Designing a minibinder against LptC

The binder covers an exposed β-strand edge, and the sheet face beside it, on LptC from Chitinophagaceae, the periplasmic protein of the LPS export ABC transporter. This surface offers backbone groups for strand pairing and a phenylalanine flanked by polar and charged side chains.

Target sequence: MKLFAAILISYILCACGEKVNTQNQLQPSPDSTQFYPTASFFENQMAIIPTMKKNIVVFHTKGEKKDSAVLTTTAFKELVKEFIVKDITDVATKKHYRETIFQDAATNSYTLSYAAVDTTVTVKGMEILLDEQSNLVKRIFIRTVYRRGNTSIMEQHNWNTSKGFQIIRSLTNEQGYTTNELTEVRWEE

Starting binder, 87 residues: NDIDDMLKEAVEPVVAYLKRSRGLDDDFDFDLDKPDPNAPPGVAVLENDDYKLIAELKGNTFYISIYDKDDLDNPVLLMRHDYSDDN

Folding the sequences together gives this model.
């Protein structure tokens, strides 16, 4: 797994005499042959969450209209598939992205940041926040931009492993008028 | 020179990360034109009022360590920025 290989510590010193003082520090791993497998993560979540014996509730907001409903397992899984299809690990896909790995001692976390290096792909960015100790995914943020006819669409697919997820869509017509839609899913008791 | 351009590209995401994670002002940055002249060969050392940044290029990957100036023994942020030939 890329995450295990990414926790290699490399010490950089201002001068030779300071090497000992920094040897217990974590450093970025040079291994970037694999990206984080988000499709596998979401497939696992899609299988586990319905078994939790809790209601899965969706909230929709479009303009001033708001509604909510309890999701069936099938409807829940259809929404999670929107996250699954945005996986960027395929060899032909990953070449369009640059990976940056942050290891933050102040927050005890890893952040895997993927940024598109060209305009040919719809997923423009993805960030994955991992707990440093458990390596569990805490949050995933996915930004997509595409066109449908004369409408520009910007999407954010935001996952919070403990609480639920959000899908935010901004649709801008050719006159610059923007409509926002929010779908929020929570797993409640 | 190509290394200076690569350093700018690697430092930019570090600055963006610190602004977001530490709530720093929009003008927070490192001065890329004034590296520490005493840095060892192959290492760039930058500072601003709050942080010390140490960058080393190994192959096509920059490794960056960020230190709070109050604790130069323990980096607060480690970063890897990979330039491998992925286009």

Every structure and every effect on binding described here comes from computation, not experiment.

At the start, the binder's fourth strand pairs with the target, its V76, L78 and R80 making backbone hydrogen bonds to target A105, Q103 and I101. Its first helix adds side-chain contacts with target R98, F102, D104 and E127. Each mutant is made from the best binder so far, the incumbent, and compared with it.

1. What do Y63->T and M79->F do together? The predicted effect is strongly negative. In the incumbent, M79 on the fourth strand rests against target T100 and F102, while Y63 on the third has no lasting contact. The mutant cannot be placed reliably on the target. A rigid ring may fit poorly where flexible methionine sits, or losing the tyrosine may disturb the fold.

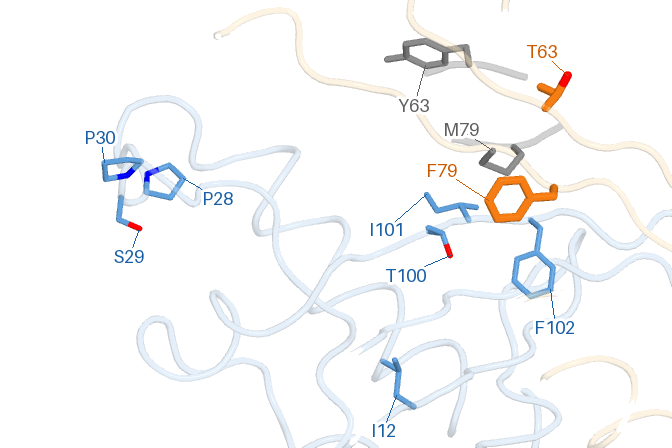
M79->F and Y63->T, with old side chains gray, new ones orange, and target residues, including T100, I101 and F102, blue. Throughout, dashed lines are the polar contacts of just the one model drawn; the description keeps to bonds found in a majority of the models.

2. How does V14->F with E56->Y fare? It comes out far behind in the prediction, with no dependable binding pose. Binder V14, on the helix, only grazes target F102, and E56, on the second strand, does not engage the target. Such sparse contacts leave the loss unexplained, though crowding by the new rings is possible.

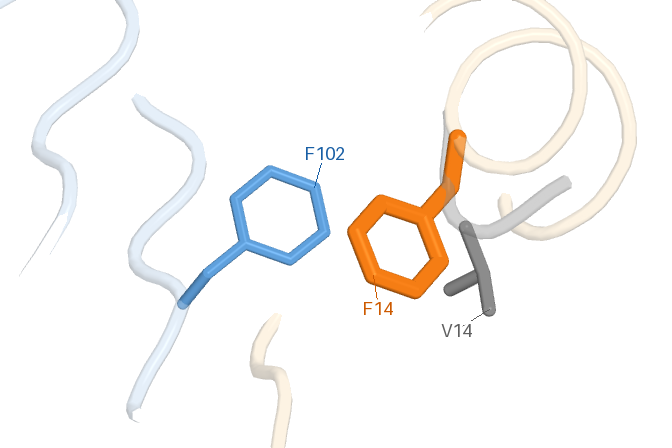
V14->F laid onto the incumbent's pose, with target F102.

3. What follows from P13->Y, D73->E, N74->P and P75->E? This mutant is much less likely to bind, by the model, and its placement is uncertain. Beforehand, binder P13 brushes target F102 and binder P75 brushes target A105; the other two have no steady partner. Proline restricts the backbone, so removing or moving it may reshape the helix or the loop before the pairing strand.

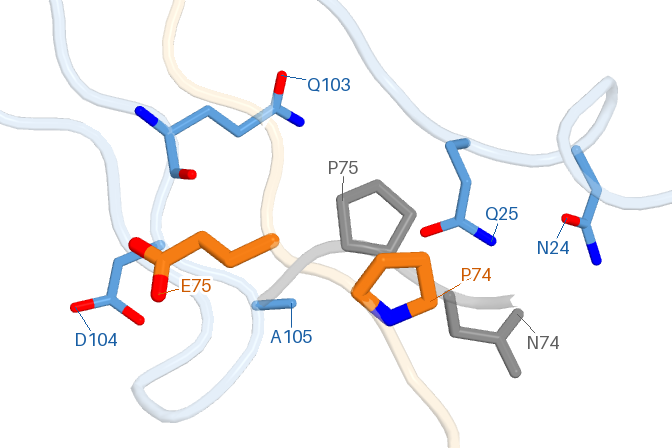
P75->E and N74->P on the incumbent's pose, with target Q103, D104 and A105.

4. Where do Y17->V, Y63->H, D73->E and V76->L lead? They are predicted to diminish binding greatly, and no convincing complex emerges. The incumbent's helix residue Y17 lies against target F102 and D104 and hydrogen-bonds to the latter. Valine lacks both the reach and the hydroxyl, a plausible cause that is not isolated here. Binder V76 bonds through its backbone, as leucine also could, and Y63 and D73 hold no target contact.

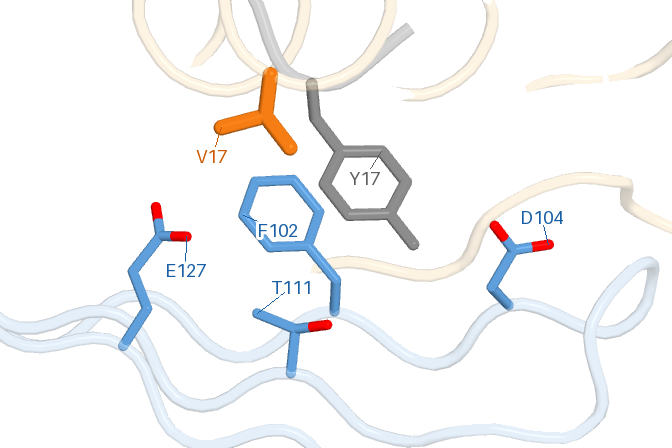
Y17->V on the incumbent's pose, with target F102, D104, T111 and E127.

5. What happens with E9->Q and V14->I, both in the helix? The mutant falls far behind in the prediction and has no settled pose. Binder E9 forms a salt bridge with target R98, which neutral glutamine cannot preserve. That loss may matter, but so may the extra bulk at position 14, near target F102.

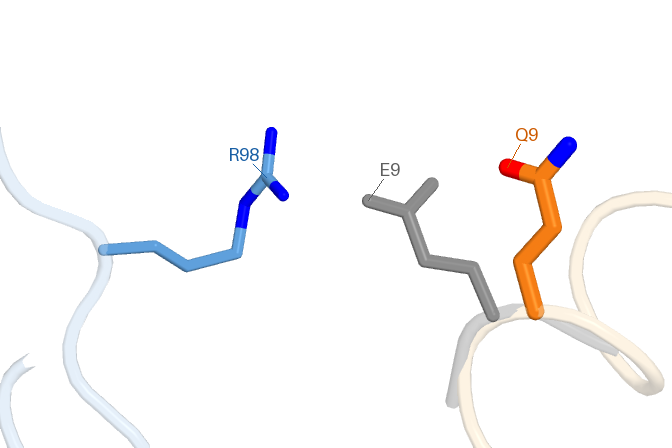
E9->Q on the incumbent's pose, with target R98.

6. How do I54->A, D73->N, N74->E and V76->F affect binding? Their predicted effect is sharply negative. Binder F76 keeps the backbone hydrogen bond to target A105, and the other positions lack steady target contacts before and after, yet the pose moves. These contacts do not explain the drop; perhaps trimming I54 loosens the packing around the binder's second strand.

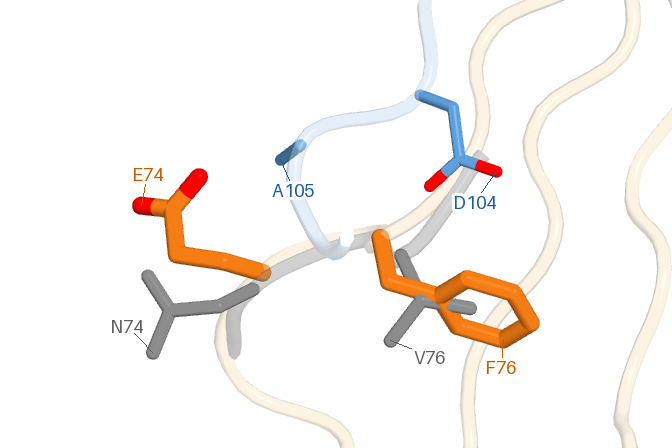
V76->F and N74->E with target D104 and A105, the old binder laid onto the new pose.

7. What of P13->V with K58->L? By the model, binding becomes far less likely, with no trustworthy pose. Binder P13 has only a glancing contact with target F102, and K58 on the second strand has none that persists, so the interface offers no clear reason.

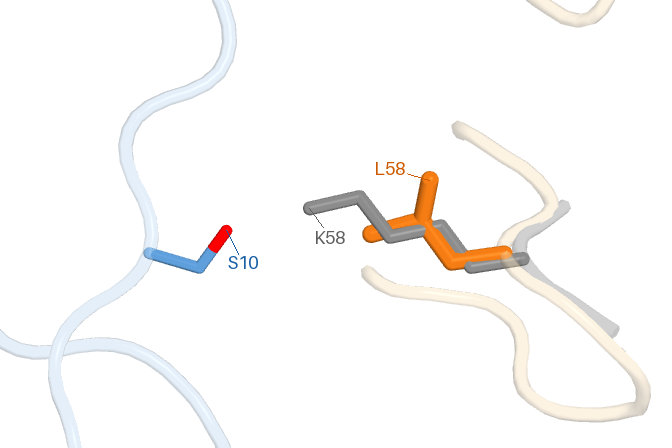
K58->L on the incumbent's pose, with target S10.

8. How does V43->I with L78->S compare? The pair is predicted to diminish binding severely, leaving the complex poorly defined. Binder V43 is a loop residue without a target partner, but L78 both bonds to the backbone of target Q103 and leans on that residue. Serine could keep the bond, though it would offer less packing surface and might leave the strand pairing more exposed to water.

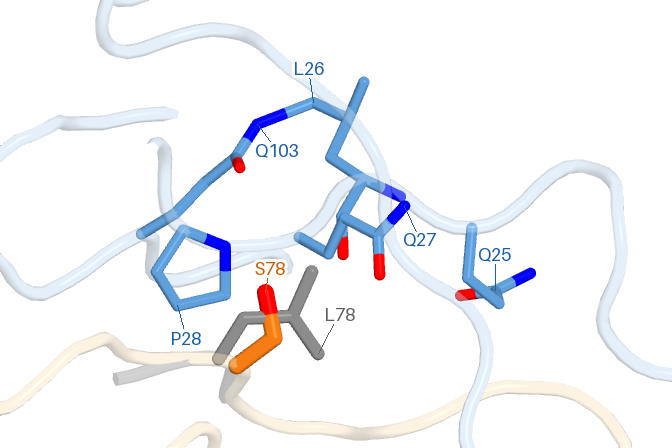
L78->S on the incumbent's pose, with target Q103 and Q25 to P28.

9. What is the effect of H81->Q and D82->T on the fourth strand? The predicted effect is positive, and this mutant becomes the incumbent. Like histidine, binder Q81 lies against target R98 and hydrogen-bonds to target T100. Position 82 goes from skimming target R98 and E99 to skimming only E99. The pose adjusts, and binder R80 gains packing against target I101. Threonine suits β-strands and removes a negative charge near E99, which may help, although neither mutation is tested alone.

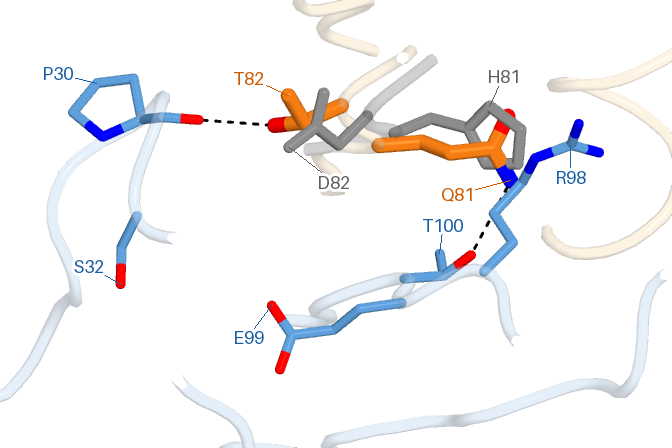
H81->Q and D82->T with target R98, E99 and T100.

10. What results from Y17->E and R80->E? The mutant comes out far behind in the prediction, without a reliable pose. In the incumbent, Y17 covers target F102 and D104, while R80 presses on target P28 and I101 and bonds to the I101 backbone. Glutamate at 17 removes the ring and may repel target D104; at 80 it shortens a packing side chain and reverses its charge.

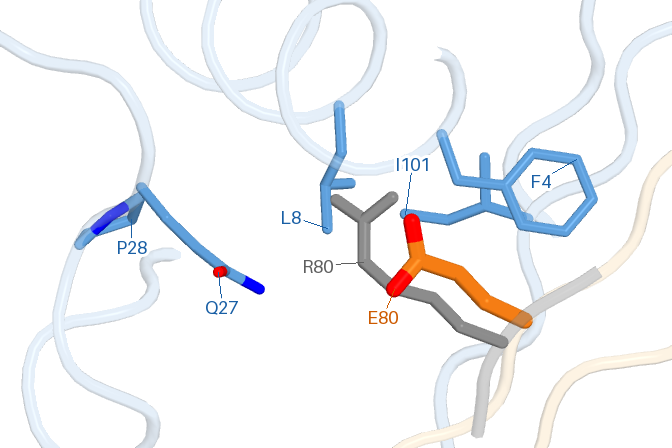
R80->E with target Q27, P28 and I101.

11. How do P13->L and S84->P fare? They are predicted to boost binding, and both are carried forward. Binder S84, in the loop after the pairing strand, has no steady contact, whereas P84 nestles against target K95, Y97, R98 and V117. Binder L13 extends a light touch on target F102 to R98 and T100. The new proline may bury surface and stiffen the loop, while leucine may regularize the helix; their contributions cannot be separated.

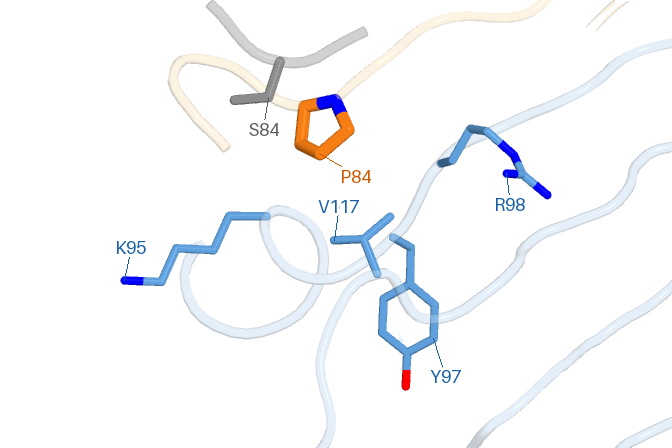
S84->P with target K95, Y97, R98 and V117, the old binder laid onto the new pose.

12. What do L13->A and T82->D bring? The model finds this mutant much less likely to bind and cannot position it with confidence. The incumbent's T82 now makes a backbone hydrogen bond to target E99. Aspartate is a poorer strand former and may repel that glutamate, consistent with mutant 9. Alanine at 13 may also forfeit leucine's light contacts.

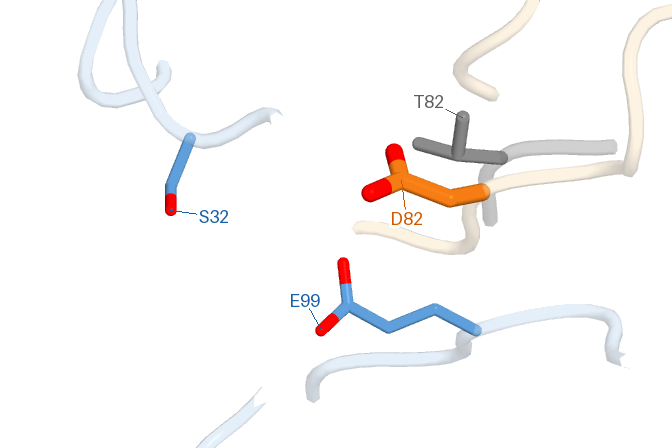
T82->D on the incumbent's pose, with target S32 and E99.

13. What happens when L13->F accompanies L77->A? The predicted effect is large and negative. Binder F13 sits more firmly on target T100 and F102 than leucine does, but A77 keeps only the F102 contact, losing target D104. The binder shifts, its R20 loses the salt bridge to target E127, and its L78 stops packing against target Q103. The local gain appears to be outweighed by these losses.

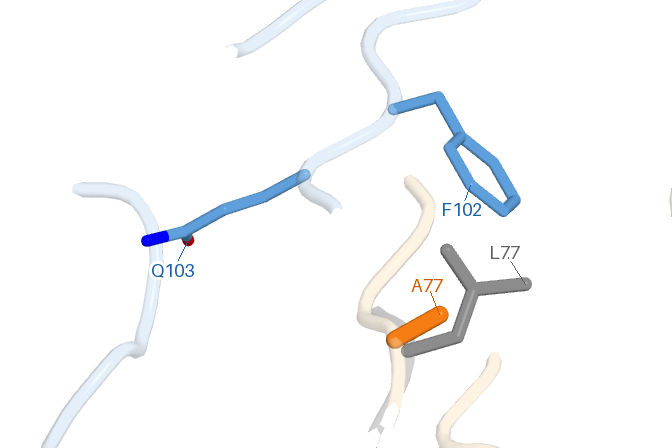
L77->A with target F102 and Q103, the old binder laid onto the new pose.

14. Where do Y17->M, R22->N, L77->N and Q81->D leave the design? It ends up far behind in the prediction. Binder M17 lies on target F102 and T111 but lacks tyrosine's hydrogen bond to D104, and N22 merely grazes D104 where arginine makes a salt bridge. In the altered pose, binder N77 hydrogen-bonds to target D104, binder D81 forms a salt bridge with target R98, and the helix gains packing on target T100 and F102. The new contacts seemingly cannot replace the original arrangement around D104.

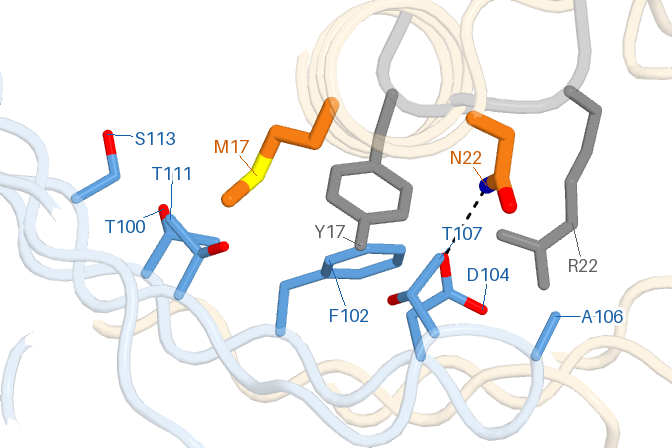
Y17->M and R22->N with target F102, D104 and T111.

15. What comes of M6->E, V11->I, L57->K and Y83->W? This mutant comes out ahead in the prediction and becomes the incumbent. Binder Y83, in the loop, rests on target R98; the larger W83 also reaches target V117, and binder Q81 gains packing against target T100. The broader ring is a likely contributor. The other mutations, in the helix and second strand, make no steady target contact but could act through the fold.

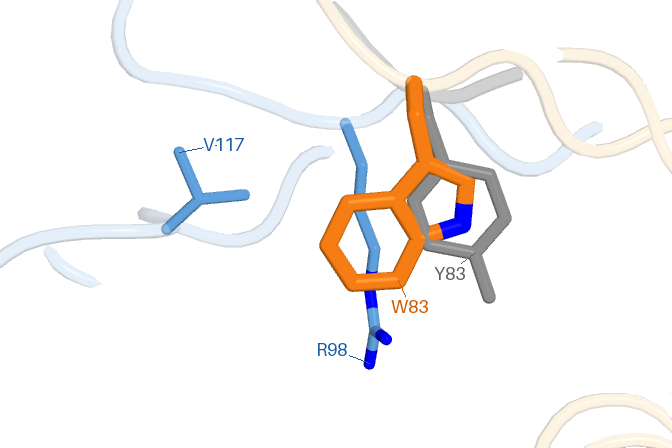
Y83->W with target R98 and V117.

Mutant 15 is the best design overall, far ahead of the start in the prediction and with a confidently modelled interface. It carries M6->E, V11->I, P13->L, L57->K, H81->Q, D82->T, Y83->W and S84->P.

Final sequence: NDIDDELKEAIELVVAYLKRSRGLDDDFDFDLDKPDPNAPPGVAVLENDDYKLIAEKKGNTFYISIYDKDDLDNPVLLMRQTWPDDN

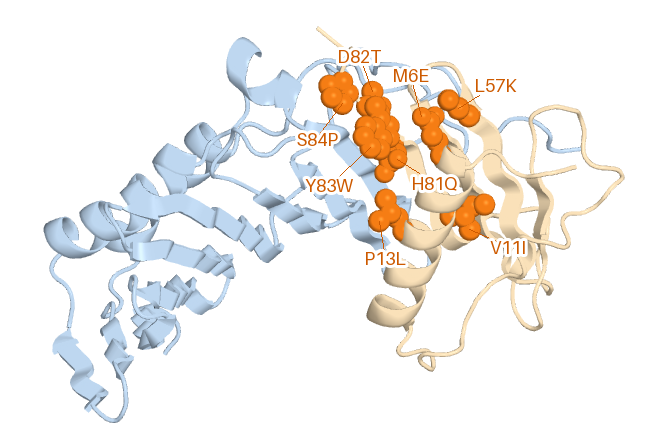
The final complex, with the target pale blue, the binder pale orange, and side chains that differ from the start as orange spheres.

The predictions favor a binder strand whose positions 76, 78, 80 and 82 pair with the backbone of target A105, Q103, I101 and E99. Along it they favor nonpolar L77, L78 and M79 for packing, a hydrogen-bonding glutamine at 81 for target T100, and a neutral, strand-forming threonine at 82. Beyond it, a broad aromatic at 83 and proline at 84 cover the patch around target R98 and V117. On the helix, the favored designs keep Y17 over target F102, Y17 and R22 bonded to target D104, and R20 paired with target E127.

The predictions disfavor mutants that replace binder Y17, shrink L77 or L78, or place acidic side chains near target D104 or E99. Because every mutant combines mutations, each of these single-position preferences remains an inference.